# Fitting a minibinder to an actinomycete HEAT repeat protein

How can a small protein cover a surface that mixes acidic, basic and oily side chains? Covering a charged group takes away some of its contact with water, while covering a nonpolar one calls for a close fit. A mostly helical site on a HEAT repeat protein from Actinomycetes poses both problems to a 92-residue minibinder.

Target sequence: MTEDPPLDQRRAEWAEDLTNSDVAVSTRALLALTYEDPDRRRVEQILLDCLRPAVDPQLRALAVTCMGHVGRLHGAVSPDIVTRLRGLLSDPALGGRAEDALDDIASFVGLKGDAEPG

Starting binder: SEKREAIKEAIREKVRSLKEQGGTVEDIRNAFLAIQKMAEEAGLGKDKRLVGMFLRNVPGYFPRRMFLAMVKIVSEIRPDFTKKDLLHMVYF

Structure prediction before any mutation:
Amino acid sequence: MTEDPPLDQRRAEWAEDLTNSDVAVSTRALLALTYEDPDRRRVEQILLDCLRPAVDPQLRALAVTCMGHVGRLHGAVSPDIVTRLRGLLSDPALGGRAEDALDDIASFVGLKGDAEPG
Amino acid sequence: SEKREAIKEAIREKVRSLKEQGGTVEDIRNAFLAIQKMAEEAGLGKDKRLVGMFLRNVPGYFPRRMFLAMVKIVSEIRPDFTKKDLLHMVYF
Repeated sequence: MTEDPPLDQRRAEWAEDLTNSDVAVSTRALLALTYEDPDRRRVEQILLDCLRPAVDPQLRALAVTCMGHVGRLHGAVSPDIVTRLRGLLSDPALGGRAEDALDDIASFVGLKGDAEPG
Repeated sequence: SEKREAIKEAIREKVRSLKEQGGTVEDIRNAFLAIQKMAEEAGLGKDKRLVGMFLRNVPGYFPRRMFLAMVKIVSEIRPDFTKKDLLHMVYF
């Protein structure tokens, strides 16, 4: 199997790339850390931070999608993720993505409407 | 809509069945064909978001190997989508 850099090094590289003005770099980093960082709560906090209004709209949109990925990859999400997504359902730019993310969470967290935060 | 929610529920039920049975390539194909037929009957046959939901849900806990098999199956049934389109639906 391939040998990846140590996790701490990968985390440092992702954090640096997330601040890159080139959205292709920052979106790639966000997607990579969502799939590769095993610490669900750390990933969730990064995703929530990426929803700040000053963040590039494309990166904000991907952050919403990645919240659904967390549910699929880990089988769990924290309550603040579900709360944030529900609050976005009426957002004209993000509502469809929030719906898709909540659908993925419902599928993989194992309960319709009864997501187990954690 | 009511029809869209019914299709989403069908996706979830088929995903759970595939995960429980250790679904074969043929089982994945039949699941997608059934979902696509339901979508077409509901006037949602072109809906990319339902295809994306299927693509994200069916591999479950085997994302790399099962994902590639599923992308191949979906591209054969929906040749209007390139492999790049399908990857985009999953990740973005």

Every effect described here rests on how a computational model rates a predicted interface, so neither structures nor outcomes are measured. Each mutant makes one change to the running best, which at first is the starting binder.

## 1. R65E

Q: The binder's Arg65, in helix 4, has no steady contact with the target. After R65E, is the binder predicted to attach better than before?

A: Yes, it is predicted to attach better, and this mutant becomes the running best. Glu65 makes no lasting contact either, so the contacts do not explain the gain.

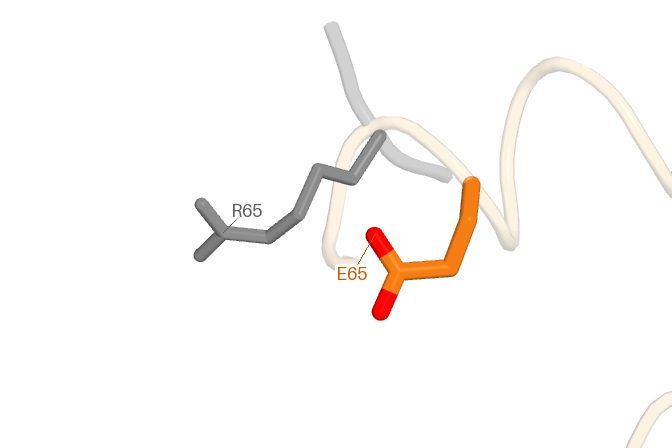
R65E, with no target residue near enough to draw; close-ups show the old side chain in gray, the new one in orange and target residues in blue. Throughout, dashed lines are the polar contacts of just the one model drawn; the text goes by what most predictions agree on, which may be fewer bonds.

## 2. P59F

Q: The binder's Pro59, in helix 3, has no regular partner on the target. Is the P59F mutant predicted to be a stronger or weaker binder than the running best?

A: Stronger, by prediction, and P59F joins R65E in the running best. Phe59 rests against the target's Tyr35 and Arg72, probably covering surface that proline leaves unused. The binder's helix 1 also gains contacts with the target: Arg4 pairs with Glu99, Arg12 touches Ala106, and Arg16 hydrogen-bonds to the Ser107 backbone.

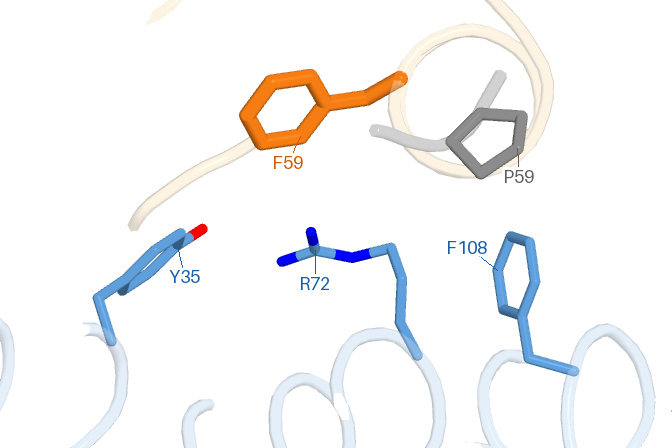
P59F beside the target's Tyr35, Arg72 and Phe108.

## 3. R56M

Q: The binder's Arg56, in helix 3, lies against the target's Asp104 and forms a salt bridge with it. Is the R56M mutant a predicted improvement over the running best?

A: No, it is a large predicted step backward. The model can no longer place the binder with confidence. Methionine is long and flexible but uncharged, which suggests that pairing with the aspartate matters.

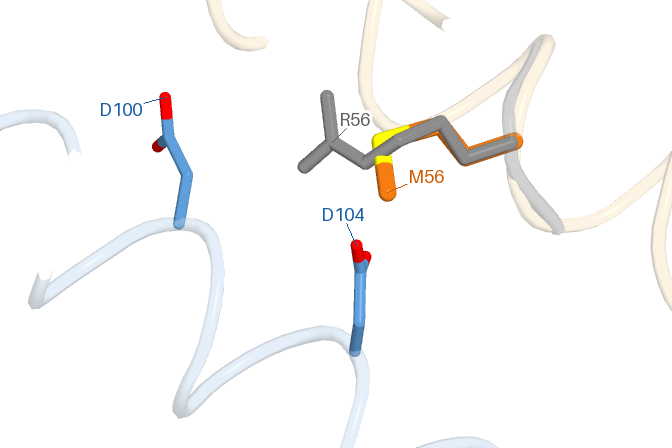
R56M laid onto the earlier design's pose, with the target's Asp100 and Asp104.

## 4. Y61N

Q: The binder's Tyr61, in helix 3, touches the target's Phe108 and Leu111 and hydrogen-bonds to its Ser107 backbone. Does Y61N weaken predicted binding?

A: No, predicted binding is essentially unchanged, and the running best keeps Tyr61. Asn61 only grazes the target's Phe108, so the tyrosine's contacts appear dispensable, however useful they look.

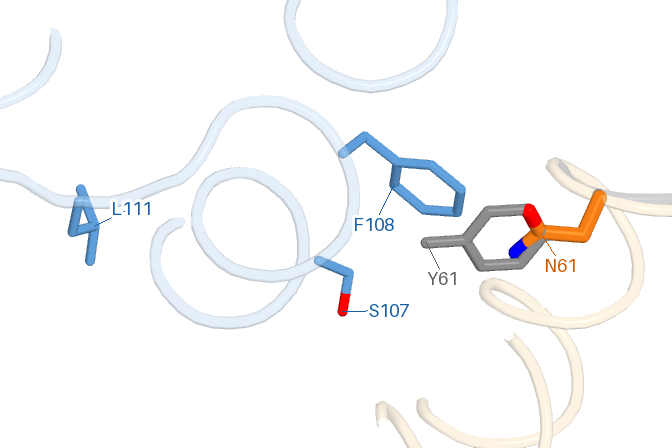
Y61N with the target's Ser107, Phe108 and Leu111.

## 5. R56P

Q: R56P replaces the helix 3 arginine that pairs with the target's Asp104. Is the binder expected to attach better afterward?

A: No, it is expected to attach far less well, and no reliable arrangement of the complex emerges. As with methionine, the lost salt bridge is a likely cause. Proline may also distort the helix, since it lacks a backbone amide hydrogen.

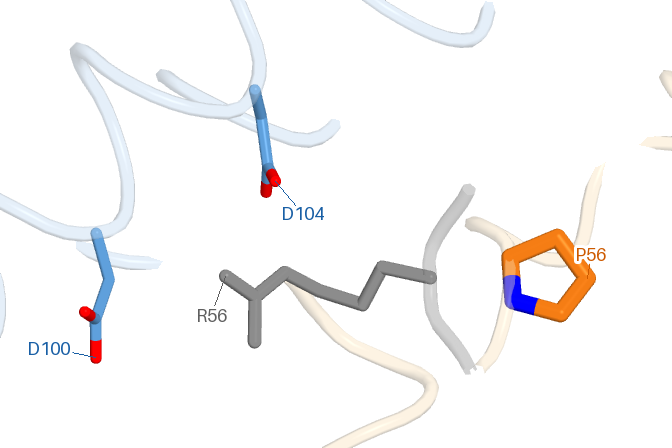
R56P overlaid on the earlier design's pose, near the target's Asp100 and Asp104.

## 6. F59E

Q: The binder's Phe59, in helix 3, sits against the target's Tyr35 and Arg72. Is the F59E mutant modelled as a stronger or weaker binder than the running best?

A: Neither: it is modelled as about on par, and Phe59 stays. Glu59 hydrogen-bonds to the target's Tyr35 and forms a salt bridge with its Arg72. Elsewhere, the binder's Arg4 and Phe92 lose their links to the target's Glu99 and Thr65, respectively. This patch seems to accept either aromatic packing or polar pairing, as tyrosine and arginine each offer both a flat face and a polar edge.

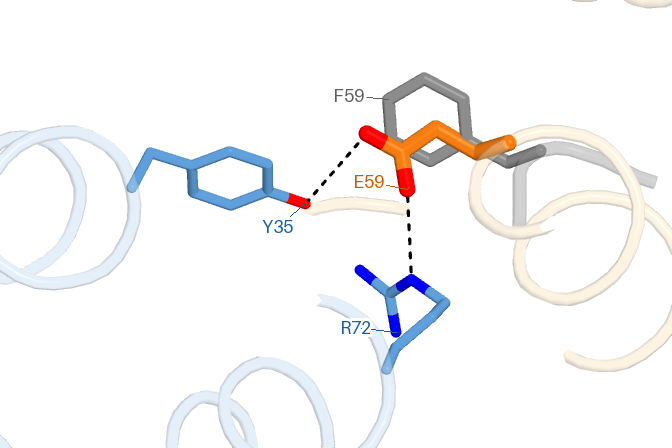
F59E with the target's Tyr35 and Arg72.

## 7. K8G

Q: The binder's Lys8, in helix 1, forms salt bridges with the target's Glu99 and Asp103 and leans on the latter. Does K8G improve on the running best in predicted binding?

A: No, the prediction is a large step backward. Gly8 has no steady contact, and new packing between the binder's Arg49 and the target's Asp100 does not compensate. Losing a positive charge beside these carboxylates is the likely cost, and glycine may loosen the helix too.

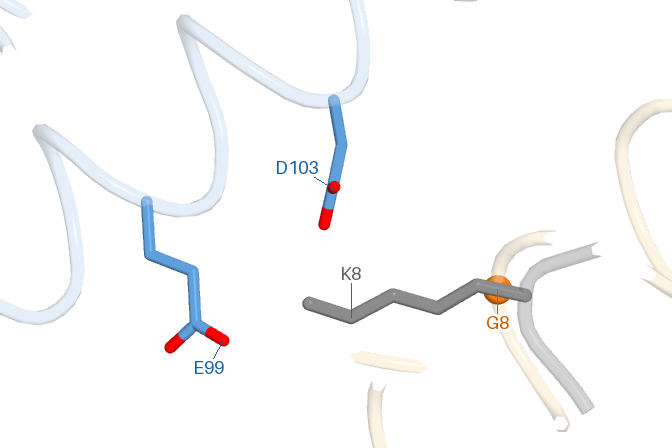
K8G near the target's Glu99 and Asp103.

## 8. R49D

Q: The binder's Arg49, in helix 3, forms salt bridges with the target's Glu99 and Asp100. It also touches the target's Gly96 and hydrogen-bonds to that residue's backbone. Does R49D make for a weaker predicted binder?

A: Yes, far weaker in the model. Asp49 keeps none of these interactions and brings a negative charge close to the target's Asp100, probably turning attraction into repulsion.

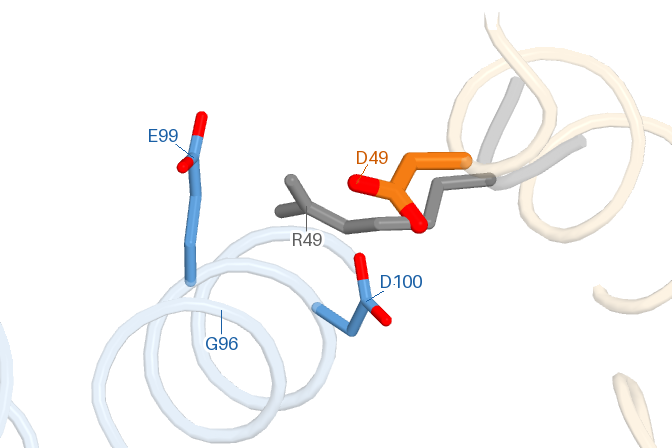
R49D with the target's Gly96, Glu99 and Asp100.

## 9. R49M

Q: R49M puts methionine in place of the same arginine, the partner of the target's Gly96, Glu99 and Asp100. Is this binder predicted to attach better than the running best?

A: No, it is predicted to attach less well, though the loss is smaller than with aspartate. Met49 nestles against the target's Glu99 and Asp100, and the binder's Arg56 picks up a salt bridge to that aspartate. The order of positive, then neutral, then negative suggests that charge governs this position.

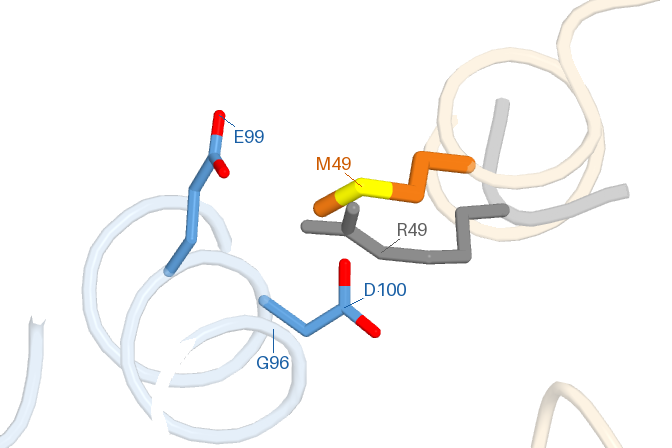
R49M beside the target's Gly96, Glu99 and Asp100.

## 10. K8L

Q: K8L replaces the helix 1 lysine that bridges the target's Glu99 and Asp103. Is the mutant a stronger or weaker predicted binder than the running best?

A: Much weaker, as computed, and its placement on the target becomes uncertain. Leucine suits a helix well, so glycine's flexibility is unlikely to be the whole story at this position. The missing positive charge fits both results.

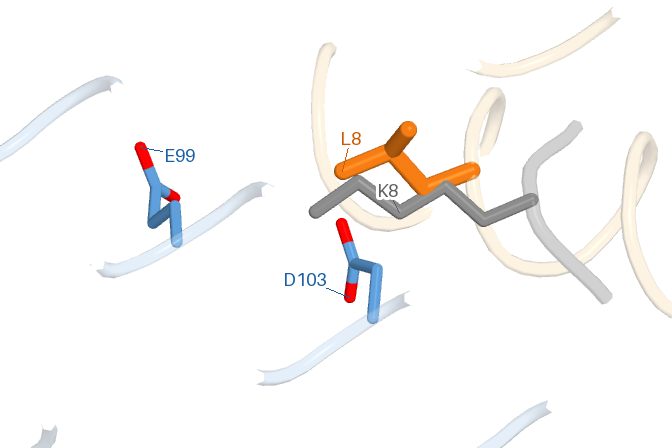
K8L with the target's Glu99 and Asp103.

## 11. R16V

Q: The binder's Arg16, in helix 1, hydrogen-bonds to the backbone of the target's Ser107. Is the R16V mutant a predicted improvement over the running best?

A: No, it is predicted to be on par, and Arg16 stays. Val16 has no lasting contact with the target. The lost hydrogen bond may be worth little because water can satisfy the same groups.

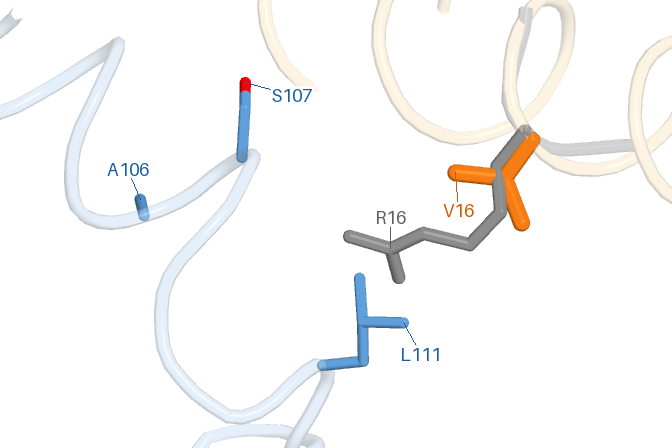
R16V near the target's Ala106, Ser107 and Leu111.

## 12. R56F

Q: R56F puts an aromatic ring where the binder's Arg56 meets the target's Asp104. Does this change weaken binding in the model?

A: Yes, modelled binding is far weaker, with no dependable placement of the binder. Bulk apparently cannot stand in for arginine. Methionine, proline and phenylalanine differ widely in shape, but none can form the salt bridge.

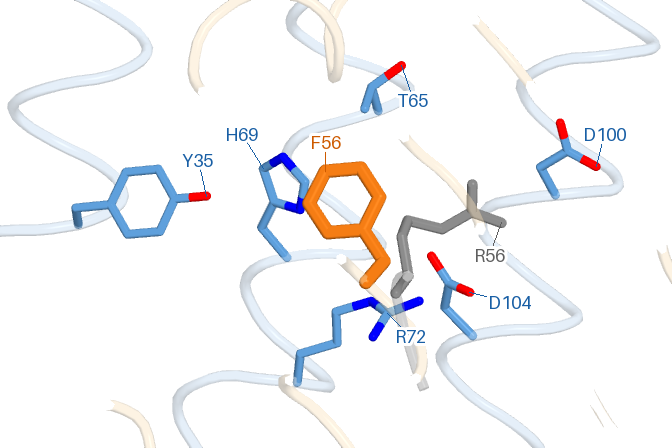
R56F with the target's Tyr35, Thr65, His69, Arg72, Asp100 and Asp104.

## 13. R16K

Q: R16K keeps a positive charge where the binder's Arg16 reaches the backbone of the target's Ser107. Is the binder expected to attach better after this change?

A: No, it is expected to attach about as before, so the running best stands. Lys16 holds no steady contact. Taken with the valine result, this suggests that neither the charge nor the hydrogen bond counts for much here.

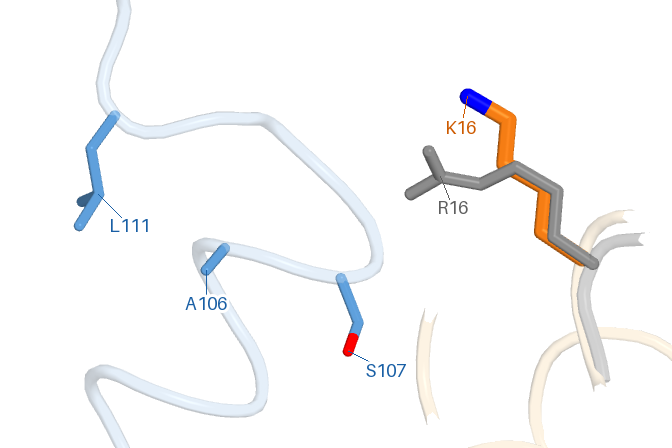
R16K beside the target's Ala106, Ser107 and Leu111.

## 14. M53H

Q: The binder's Met53, in helix 3, lies against the target's Asp103. Is the M53H mutant computed to be a stronger or weaker binder than the running best?

A: Far weaker, by computation. His53 still touches the target's Asp103, but the binder's Glu5 now sits near that like charge, and its Arg16 loses the hydrogen bond to the target's Ser107. These shifts do not clearly explain so large a loss. Possibly a rigid, polar ring fits poorly where flexible methionine can adapt.

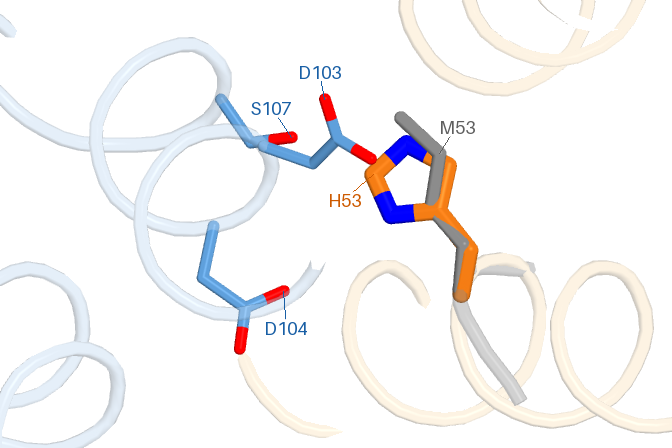
M53H with the target's Asp103, Asp104 and Ser107.

## 15. Q36A

Q: The binder's Gln36, in helix 2, makes no consistent contact with the target. Is the Q36A mutant an improvement in predicted binding?

A: No, the prediction is on par, and the change is not kept. Ala36 has no steady partner either, so the interface probably feels little difference.

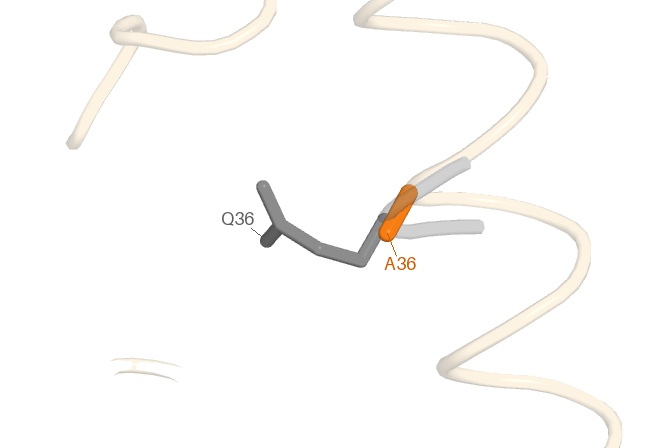
Q36A, with no target residue close enough to be drawn.

## 16. Y91L

Q: The binder's Tyr91, in helix 5, rests on the target's Leu31 and Tyr35, while its backbone hydrogen-bonds to the target's His69. Does Y91L make this a weaker predicted binder?

A: No, predicted binding is about the same, and Tyr91 stays. Leu91 gives up the ring's packing but keeps the backbone hydrogen bond. The binder's Lys8 and Arg56 also gain packing against the target's Glu99 and Asp100, respectively. An aromatic ring seems optional here.

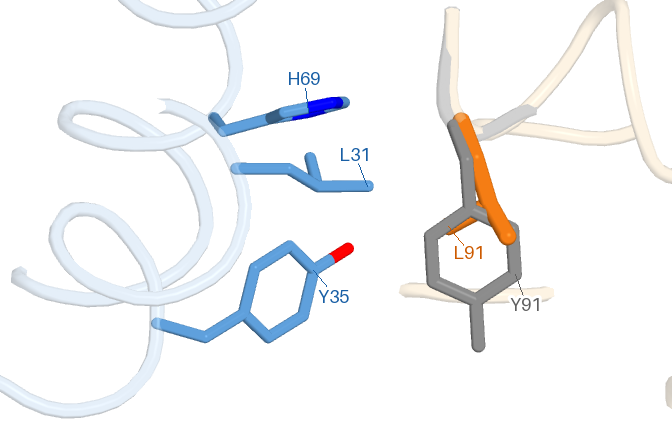
Y91L with the target's Leu31, Tyr35 and His69.

## 17. Y91G

Q: Y91G removes the side chain from the helix 5 residue that contacts the target's Leu31, Tyr35 and His69. Does the binder attach better in the model afterward?

A: No, it is modelled as attaching far less well. Gly91 only brushes those residues. The binder's neighbouring Phe92 also loses its packing against the target's Leu31 and its backbone hydrogen bonds to the target's Thr65 and Arg97. Tyrosine or leucine probably holds the end of the chain in place, whereas glycine lets it fray.

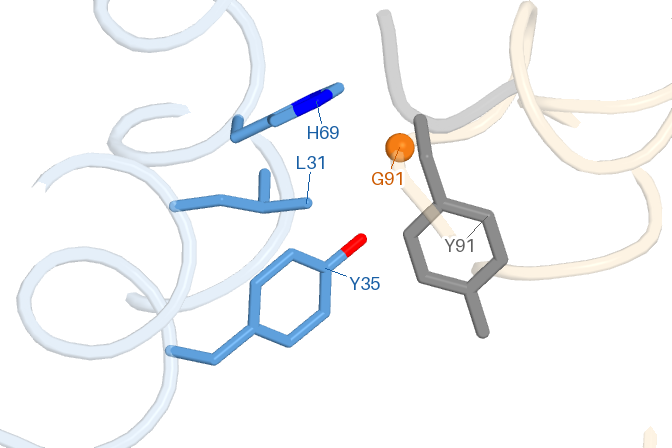
Y91G near the target's Leu31, Tyr35 and His69.

## 18. R4K

Q: The binder's Arg4, in helix 1, forms a salt bridge with the target's Glu99. Is the R4K mutant predicted to be a stronger or weaker binder than the running best?

A: Neither: it is predicted to be about level, and Arg4 stays. Lys4 has no steady contact. The binder's Arg49 loses its salt bridge to the target's Glu99, while its Arg56 gains one to the target's Asp100. The charged network seems able to rearrange at little cost.

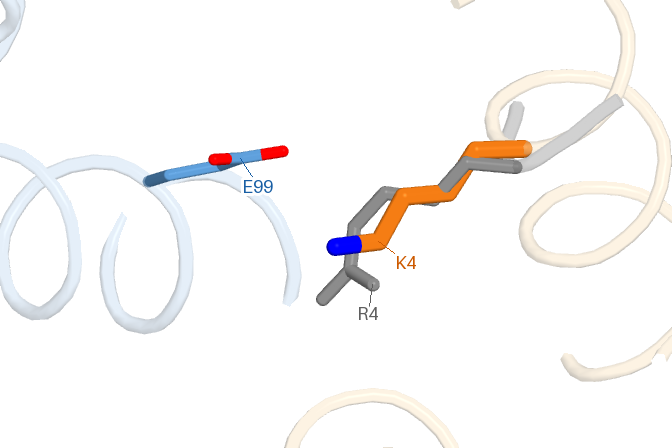
R4K with the target's Glu99.

## 19. R16N

Q: R16N puts a short polar side chain in place of the helix 1 arginine that bonds to the target's Ser107 backbone. Is this mutant a predicted improvement over the running best?

A: No, it is on par in the prediction and is not carried forward. Like valine and lysine, Asn16 makes no lasting contact, again suggesting a tolerant position.

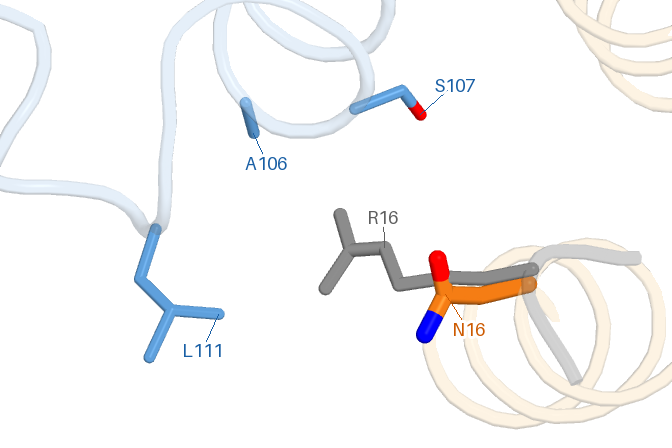
R16N with the target's Ala106, Ser107 and Leu111.

## The best design

The best design overall carries R65E and P59F, and its interface is modelled with confidence. It is predicted to bind far better than the starting design.

Final binder: SEKREAIKEAIREKVRSLKEQGGTVEDIRNAFLAIQKMAEEAGLGKDKRLVGMFLRNVFGYFPREMFLAMVKIVSEIRPDFTKKDLLHMVYF

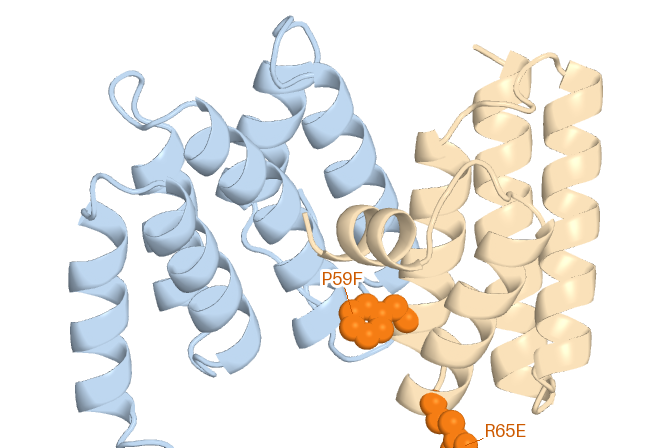
The whole final complex, with the target in pale blue, the binder in pale orange and the side chains changed by R65E and P59F as orange spheres.

## What this target wants from a binder

The predictions favor long, positive side chains facing the target's acidic stretch of Glu99, Asp100, Asp103 and Asp104. The binder's Lys8, Arg49 and Arg56 appear to carry this part of the interface, and every neutral or acidic replacement tried there lowers predicted binding. Alongside them, binder position 53 favors flexible methionine over histidine.

Next to the acidic stretch, the predictions favor a side chain at binder position 59 that engages the target's Tyr35 and Arg72, with phenylalanine and glutamate serving about equally. Binder position 91 needs a substantial side chain, such as tyrosine or leucine, probably to keep the chain end seated. Glutamate is favored over arginine at binder position 65, for reasons the contacts do not reveal.

Binder positions 4, 16, 36 and 61 tolerate the changes tried, even where contacts disappear. What the predictions warn against is removing the positive charge at binder positions 8, 49 or 56, placing histidine at 53, or putting glycine at 91.